The target is the transcriptional regulator MntR from Geovibrio.

Target sequence: MNAVNSAPLTPSQENYLEWVYRFSENGEVRVSDIAKKLGVSLPSVSRAVSTLAKMGLLTHESYGKIGMTAEGRTVGKSIVRRDKCLTKLLVDILGMEPEEADPEVHRLEHLISGRVLPRLEILVHYAVSDPVWLERLHRQINDGAEGKTEESSFGIGETPIHKGAVVEKRNK

Starting binder sequence: GPRSSEEKRELKRARIELLIAGLIYMLAAADARDSGGSEESQRNARRARNFYRSARRRYLRAAQ

Predicted starting complex, target first:
């Protein structure tokens, strides 16, 4: 397999492969199943399947069926693993409403490489095992959302003093 | 005046997005350093940085 076949997937391509994988766990996958799930036309699905087939991840089969190669299953499984990790982080740890989490997962998932995902999973594991830390985090999120916190105590991605975490009160 | 329920929900969502974007960026940057600065890891770190900066702007706007 050459380097072109290992090129990164676009978010749209990942979404197609994810749902083909998820449906494949329950039986045969048809172009119509994917079209219905994603709310797109049958020709759009057929084109996406063809592209993923050229990449060695899917196969066209008879009667509108979609097959997966071994590599396709491996990649699809890792996409689902990432989705689950991000969902747990957003909902269970960070307290986002489940209804709001799905769009955020799709916005974030392409930022998580195969090398980064295990590190994120370790952090998620430790966070769920420490309820005192979780309670402090939830208070920080709620206080920051109401403008009660003058500075961020986390400093993630910046110095311990960063202006993005400070909310000035406005009086009208 | 006081924030509406919708404005409070948006501020909380923006705060959560900022926290996770910062975490993702920190992990991607560490990976780029650990991998010897491969092109793929550096591209991923730049994408994560850009997303973090955008999340920070959205949080600041929501917090006004």
């Amino acid at each position: 397999m050459n380097a072109v076949n290992s090129a990164p997937l676009t978010p749209s391509q990942e979404n197609y492969l994810e749902w083909v994988y998820r449906f494949s766990e329950n039986g045969e996958v048809r172009v119509s199943d994917i079209a219905k799930k994603l709310g797109v036309s049958l020709p759009s699905v057929s084109r996406a399947v063809s592209t993923l087939a050229k990449m060695g991840l899917l196969t066209h089969e008879s009667y509108g069926k979609i097959g997966m190669t071994a590599e396709g299953r491996t990649v699809g499984k890792s996409i689902v693993r990432r989705d689950k990790c991000l969902t747990k982080l957003l909902v269970d740890i960070l307290g986002m409403e489940p209804e709001e989490a799905d769009p955020e997962v799709h916005r974030l998932e392409h930022l998580i490489s195969g090398r980064v995902l295990p590190r994120l999973e370790i952090l998620v594991h430790y966070a769920v095992s420490d309820p005192v830390w979780l309670e402090r985090l939830h208070r920080q999120i709620n206080d920051g959302a109401e403008g009660k916190t003058e500075e961020s105590s986390f400093g993630i991605g910046e110095t311990p003093i960063h202006k993005g975490a400070v909310v000035e009160k406005r009086n009208k | 005046g006081p924030r509406s329920s919708e404005e409070k929900r948006e501020l909380k969502r923006a705060r959560i997005e900022l926290l996770i974007a910062g975490l993702i960026y920190m992990l991607a940057a560490a990976d780029a350093r650990d991998s010897g600065g491969s092109e793929e890891s550096q591209r991923n770190a730049r994408r994560a940085r850009n997303f973090y900066r955008s999340a920070r702007r959205r949080y600041l706007r929501a917090a006004q």

All the structures and binding outcomes that follow are computed by a model, and none has been measured.

Binder R46, on helix 2, makes no lasting contact with the target. Is R46->Q a predicted improvement or a regression? Neither; it performs on par. The glutamine is just as uninvolved, and the starting sequence remains the working design.

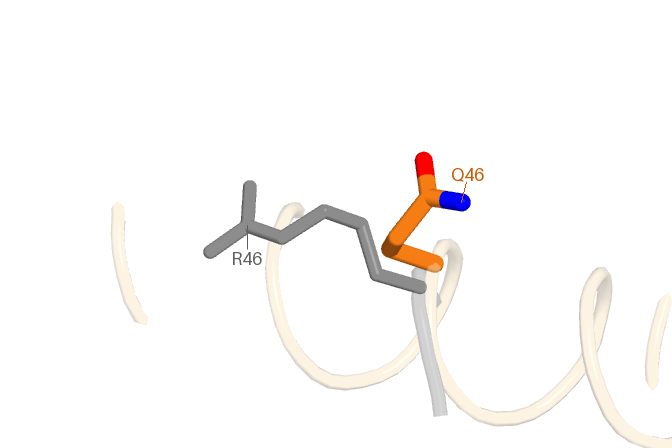
R46->Q, with the old side chain gray and the new one orange; target residues, blue in these close-ups, are too distant to appear here. Throughout, dashed lines are the polar contacts of just the one model drawn; the discussion ignores those that don't recur across predictions.

Binder A63, at the end of helix 2, is also free of the target. Would you expect A63->Q to enhance affinity, reduce it or be neutral? It is predicted to be neutral. The longer side chain finds no steady partner, and A63 stays.

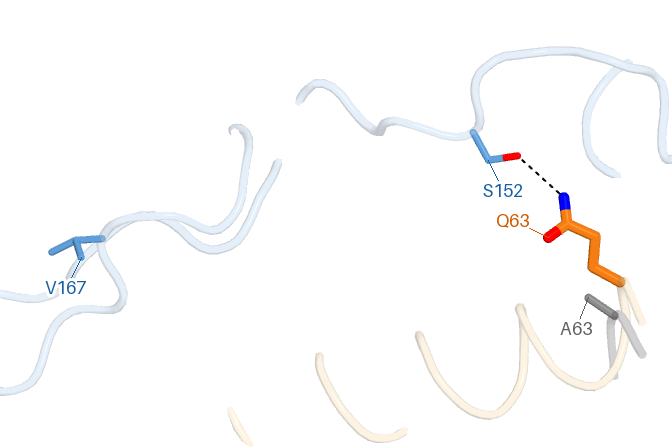
A63->Q with target S152 and V167.

On helix 1, binder L19 rests against target I141 and F154. Does L19->Q make the modelled binder less sticky? Yes, less sticky. Glutamine only grazes I141 and loses F154. A polar amide probably suits these greasy neighbours poorly, so leucine is kept.

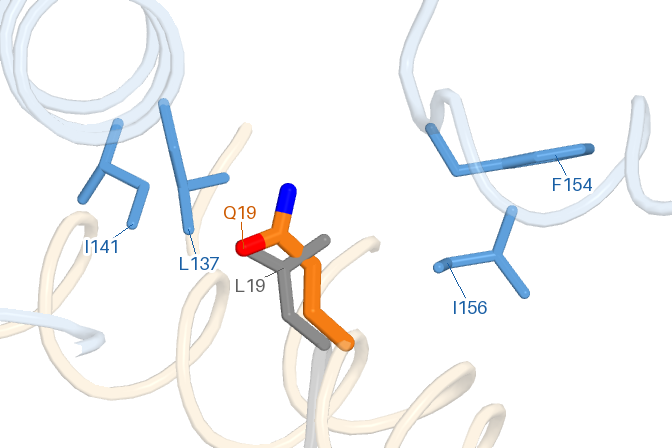
L19->Q with target L137, I141, F154 and I156.

Binder N44 brushes target H110, L111, S113 and V116, while binder Y59 hydrogen-bonds to the backbone of target G144. Which way does predicted affinity move with N44->K and Y59->F together? Sharply downward. The model cannot place this variant reliably. Lysine may crowd its neighbours, and phenylalanine lacks the hydroxyl for that bond, but the effects cannot be separated. Both are dropped.

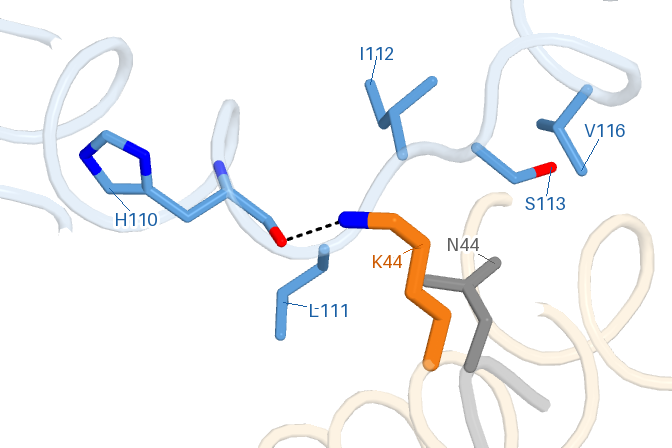
N44->K with target H110, L111, I112, S113 and V116.

Binder L18 has no stable partner, and binder A30 just reaches target R119. Do L18->Y and A30->Q bring a predicted improvement or a regression? An improvement, and this variant becomes the working design. Y18 still lacks a steady contact and Q30 only skims R119, although binder K12 gains a hydrogen bond to target N142. The contacts do not clearly explain the gain, and neither substitution can claim it alone.

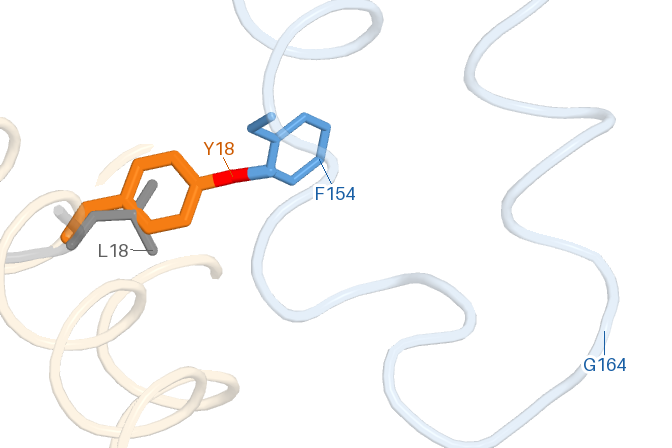
L18->Y with target F154 and G164.

Binder E17 forms a salt bridge with target R107 while lying against the like-charged E104, and binder L27 nestles against target V116, R119 and L120. How would you classify E17->D with L27->G? Strongly affinity-reducing in the prediction, with no dependable bound arrangement. Aspartate may be too short for the bridge, while glycine removes a hydrophobic side chain and tends to loosen a helix. Either could be responsible, and neither is kept.

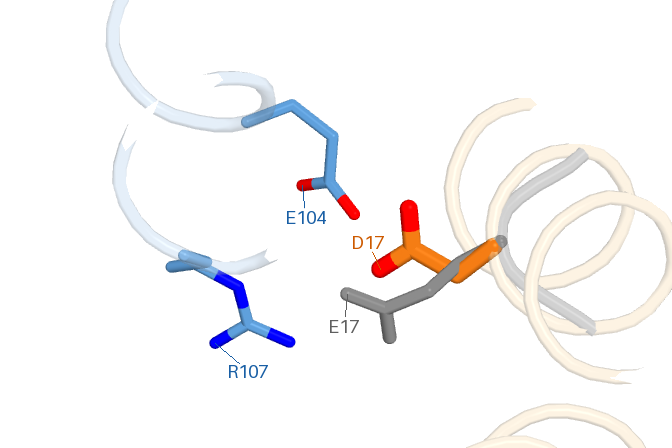
E17->D with target E104 and R107, the variant overlaid on the earlier design's pose.

Neither binder A29 nor R33 holds on to the target. With A29->V and R33->Q, is the binder expected to become less sticky? No, about equally sticky. Valine brushes target I161 and glutamine stays free, apparently too little change to matter. The working design stands.

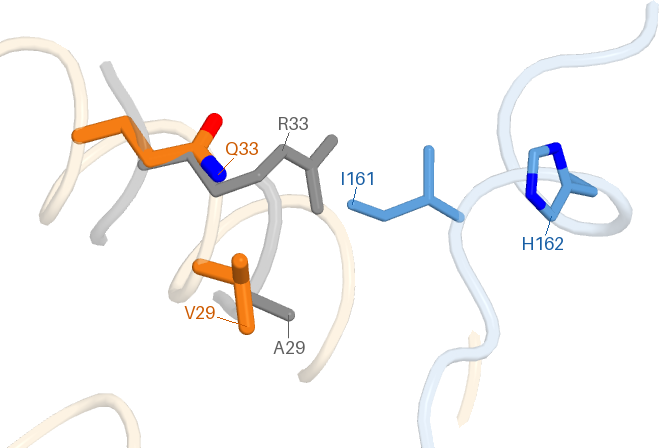
R33->Q and A29->V with target I161 and H162.

Binder Q30 lies at the edge of target R119, and binder R47 lightly meets target H110 and L111. Where do Q30->D and R47->V take the computed affinity? Downward. Aspartate forms no salt bridge with R119, and valine retains only a faint touch on L111. Both residues favor a helix less than those they replace, which may contribute, and the pair is set aside.

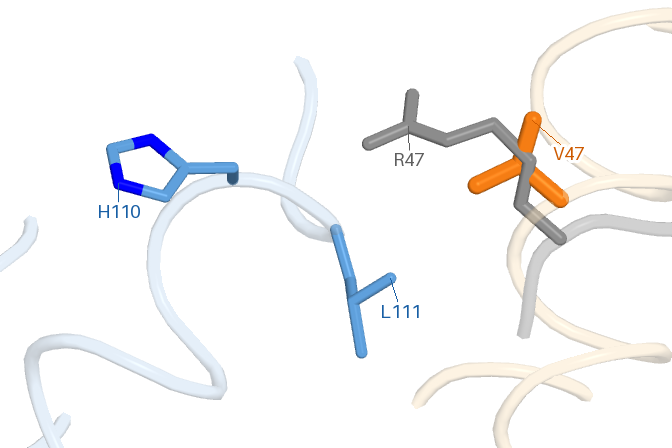
R47->V with target H110 and L111.

Binder R13 makes a salt bridge with target E104, close to the positive R107. Is R13->G better or worse in the model? Worse. Glycine offers the target nothing, and binder K12 loses its bond to target N142. The missing charge pair and a more flexible helix are both plausible causes, so arginine stays.

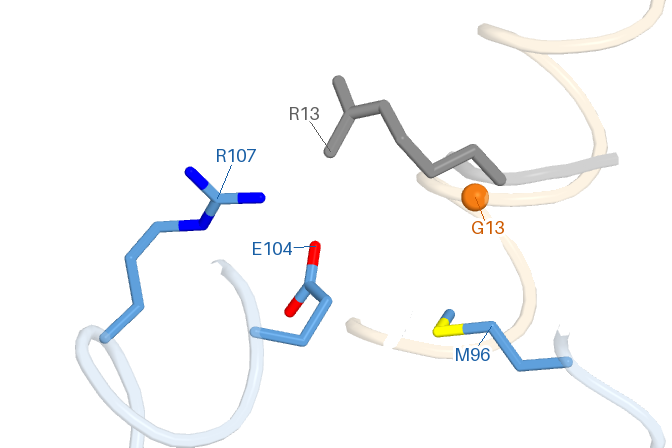
R13->G with target M96, E104 and R107.

Binder Y18 has no persistent contact in the working design. Should Y18->F count as enhancing, reducing or neutral for predicted affinity? Neutral. Phenylalanine is likewise unengaged, suggesting that the hydroxyl matters little at this stage. Tyrosine is retained.

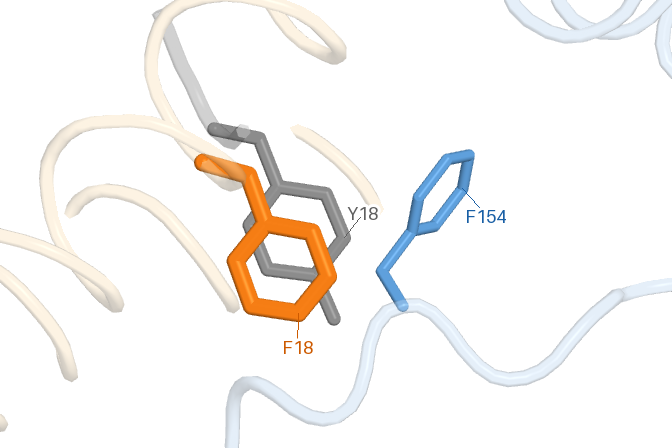
Y18->F with target F154.

Binder I20 sits among target L89, L90, L94 and L108. Does I20->W leave the binder less sticky in the prediction? Yes, it does. Tryptophan reaches target L111 and hydrogen-bonds to E104, but gives up L89. The large, rigid ring probably fits this leucine pocket less well despite its new contacts, and isoleucine remains.

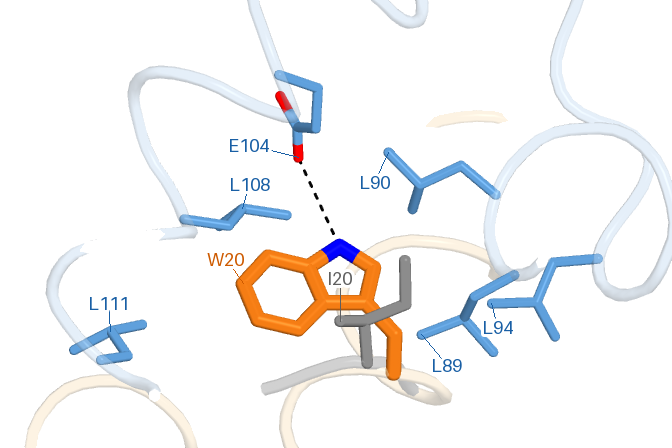
I20->W with target L89, L90, L94, E104, L108 and L111.

Binder Q30 skims target R119, and binder R58 sits near the like-charged target R107. In which direction do Q30->L and R58->S shift modelled affinity? Downward. Leucine still only grazes R119, and serine is out of contact. Removing a likely repulsion might have helped, so these contacts leave the decline unexplained. Neither substitution is carried forward.

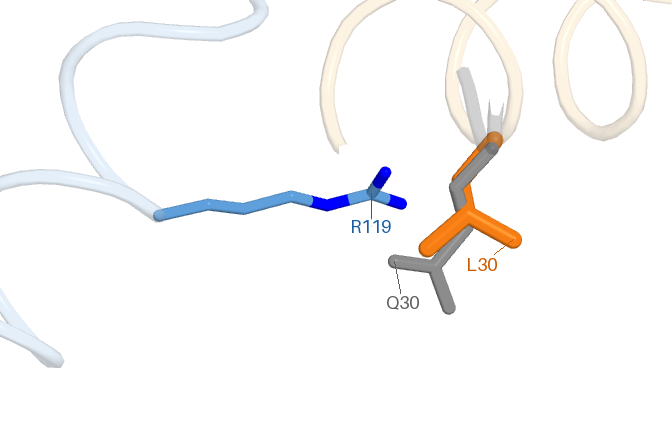
Q30->L with target R119.

Binder R15 lies against target I141 and G144, and binder Y25 just meets target G157. Are R15->T and Y25->N a predicted improvement or a regression? A large regression. Threonine keeps I141 but not G144, and asparagine leaves the target altogether. Reduced surface coverage and weaker helix formation could both contribute, though the blame cannot be assigned to one position. The pair is discarded.

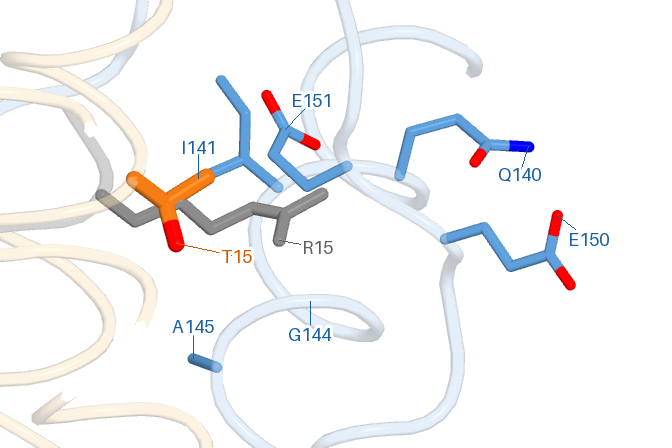
R15->T with target Q140, I141, G144, A145, E150 and E151.

Binder R15 still has target I141 and G144 as partners, while binder Y52 leans on target G157 and E158. In which category do R15->H and Y52->H fall? Affinity-neutral, as computed. H15 keeps both partners and adds a hydrogen bond to the I141 backbone, whereas H52 disengages. A gain may offset a loss, or both may be minor. The working design is unchanged.

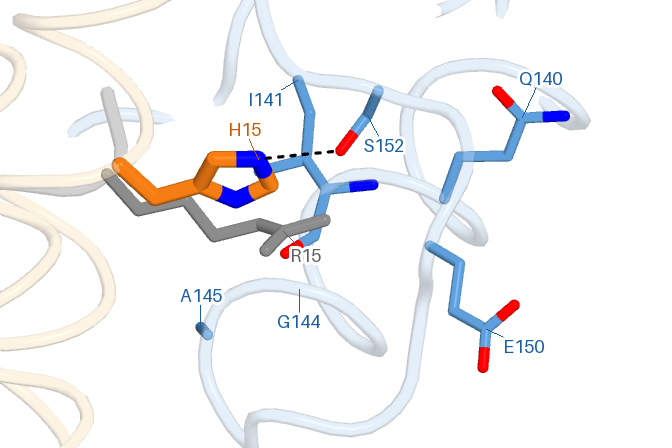
R15->H with target Q140, I141, G144, A145, E150 and S152.

Binder R56 forms a salt bridge with target E158. Does reversing its charge with R56->E lower the predicted stickiness? No, it stays about the same. Glutamate finds no partner, so the bridge seems to contribute little. R56 stays in place.

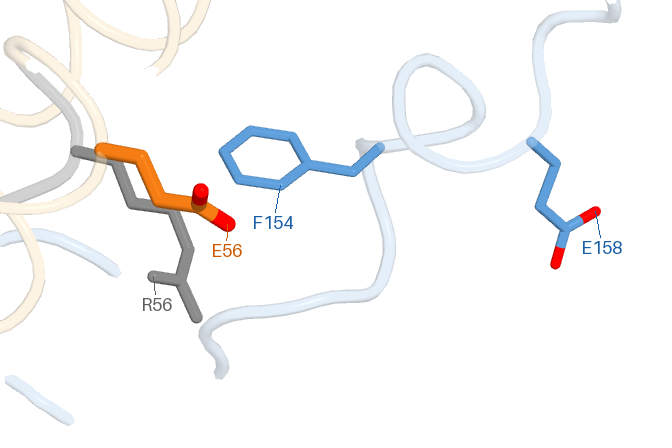
R56->E with target F154 and E158.

Binder R15, resting on target I141 and G144, is now changed by itself. Which way does R15->I move predicted affinity? Upward, and the substitution is kept. Isoleucine holds both contacts and adds target F154. Elsewhere, binder K8 gains a salt bridge with target E146, and binder Y18 a hydrogen bond to target E151. A nonpolar side chain large enough to span I141 and F154 probably suits this patch. The histidine and threonine variants did not reach F154, although each carried a second substitution.

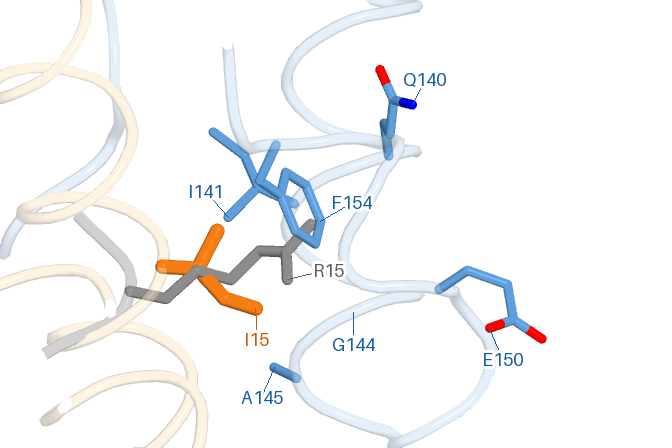
R15->I with target Q140, I141, G144, A145, E150 and F154.

The best design overall therefore carries R15->I, L18->Y and A30->Q. It is predicted to bind far better than the start, with a confidently modelled interface.

Final binder sequence: GPRSSEEKRELKRAIIEYLIAGLIYMLAAQDARDSGGSEESQRNARRARNFYRSARRRYLRAAQ

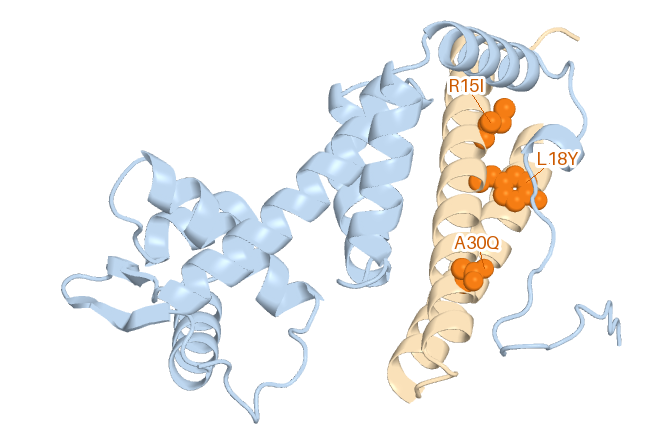
The final complex, with the target pale blue, the binder pale orange and the side chains that differ from the start as orange spheres.

What, then, does this target want? The predictions favor a hydrophobic face along binder helix 1. Isoleucine at 15 and leucine at 19 cover target I141 and F154, and isoleucine at 20 fits among target L89, L90, L94 and L108. Binder L27 extends that face to target V116 and L120, with F51 on helix 2 meeting target L108 and L111, though neither was tested alone.

Around this core, the predictions favor keeping binder R13, which pairs with target E104 earlier and E100 in the final model. Binder E17 pairs with target R107, and binder D31 and D34 with target R115 and R119, but their individual worth is untested. Tyrosine or phenylalanine serves at 18, while Y18 and Q30 earned their places only together. Positions 46, 56 and 63 tolerate the changes tried.

The predictions argue against glutamine at 19, a bulky ring at 20 and glycine at 13. The steepest predicted losses come from pairs that alter N44 with Y59, E17 with L27, and R15 with Y25, so those combinations of substitutions are best avoided.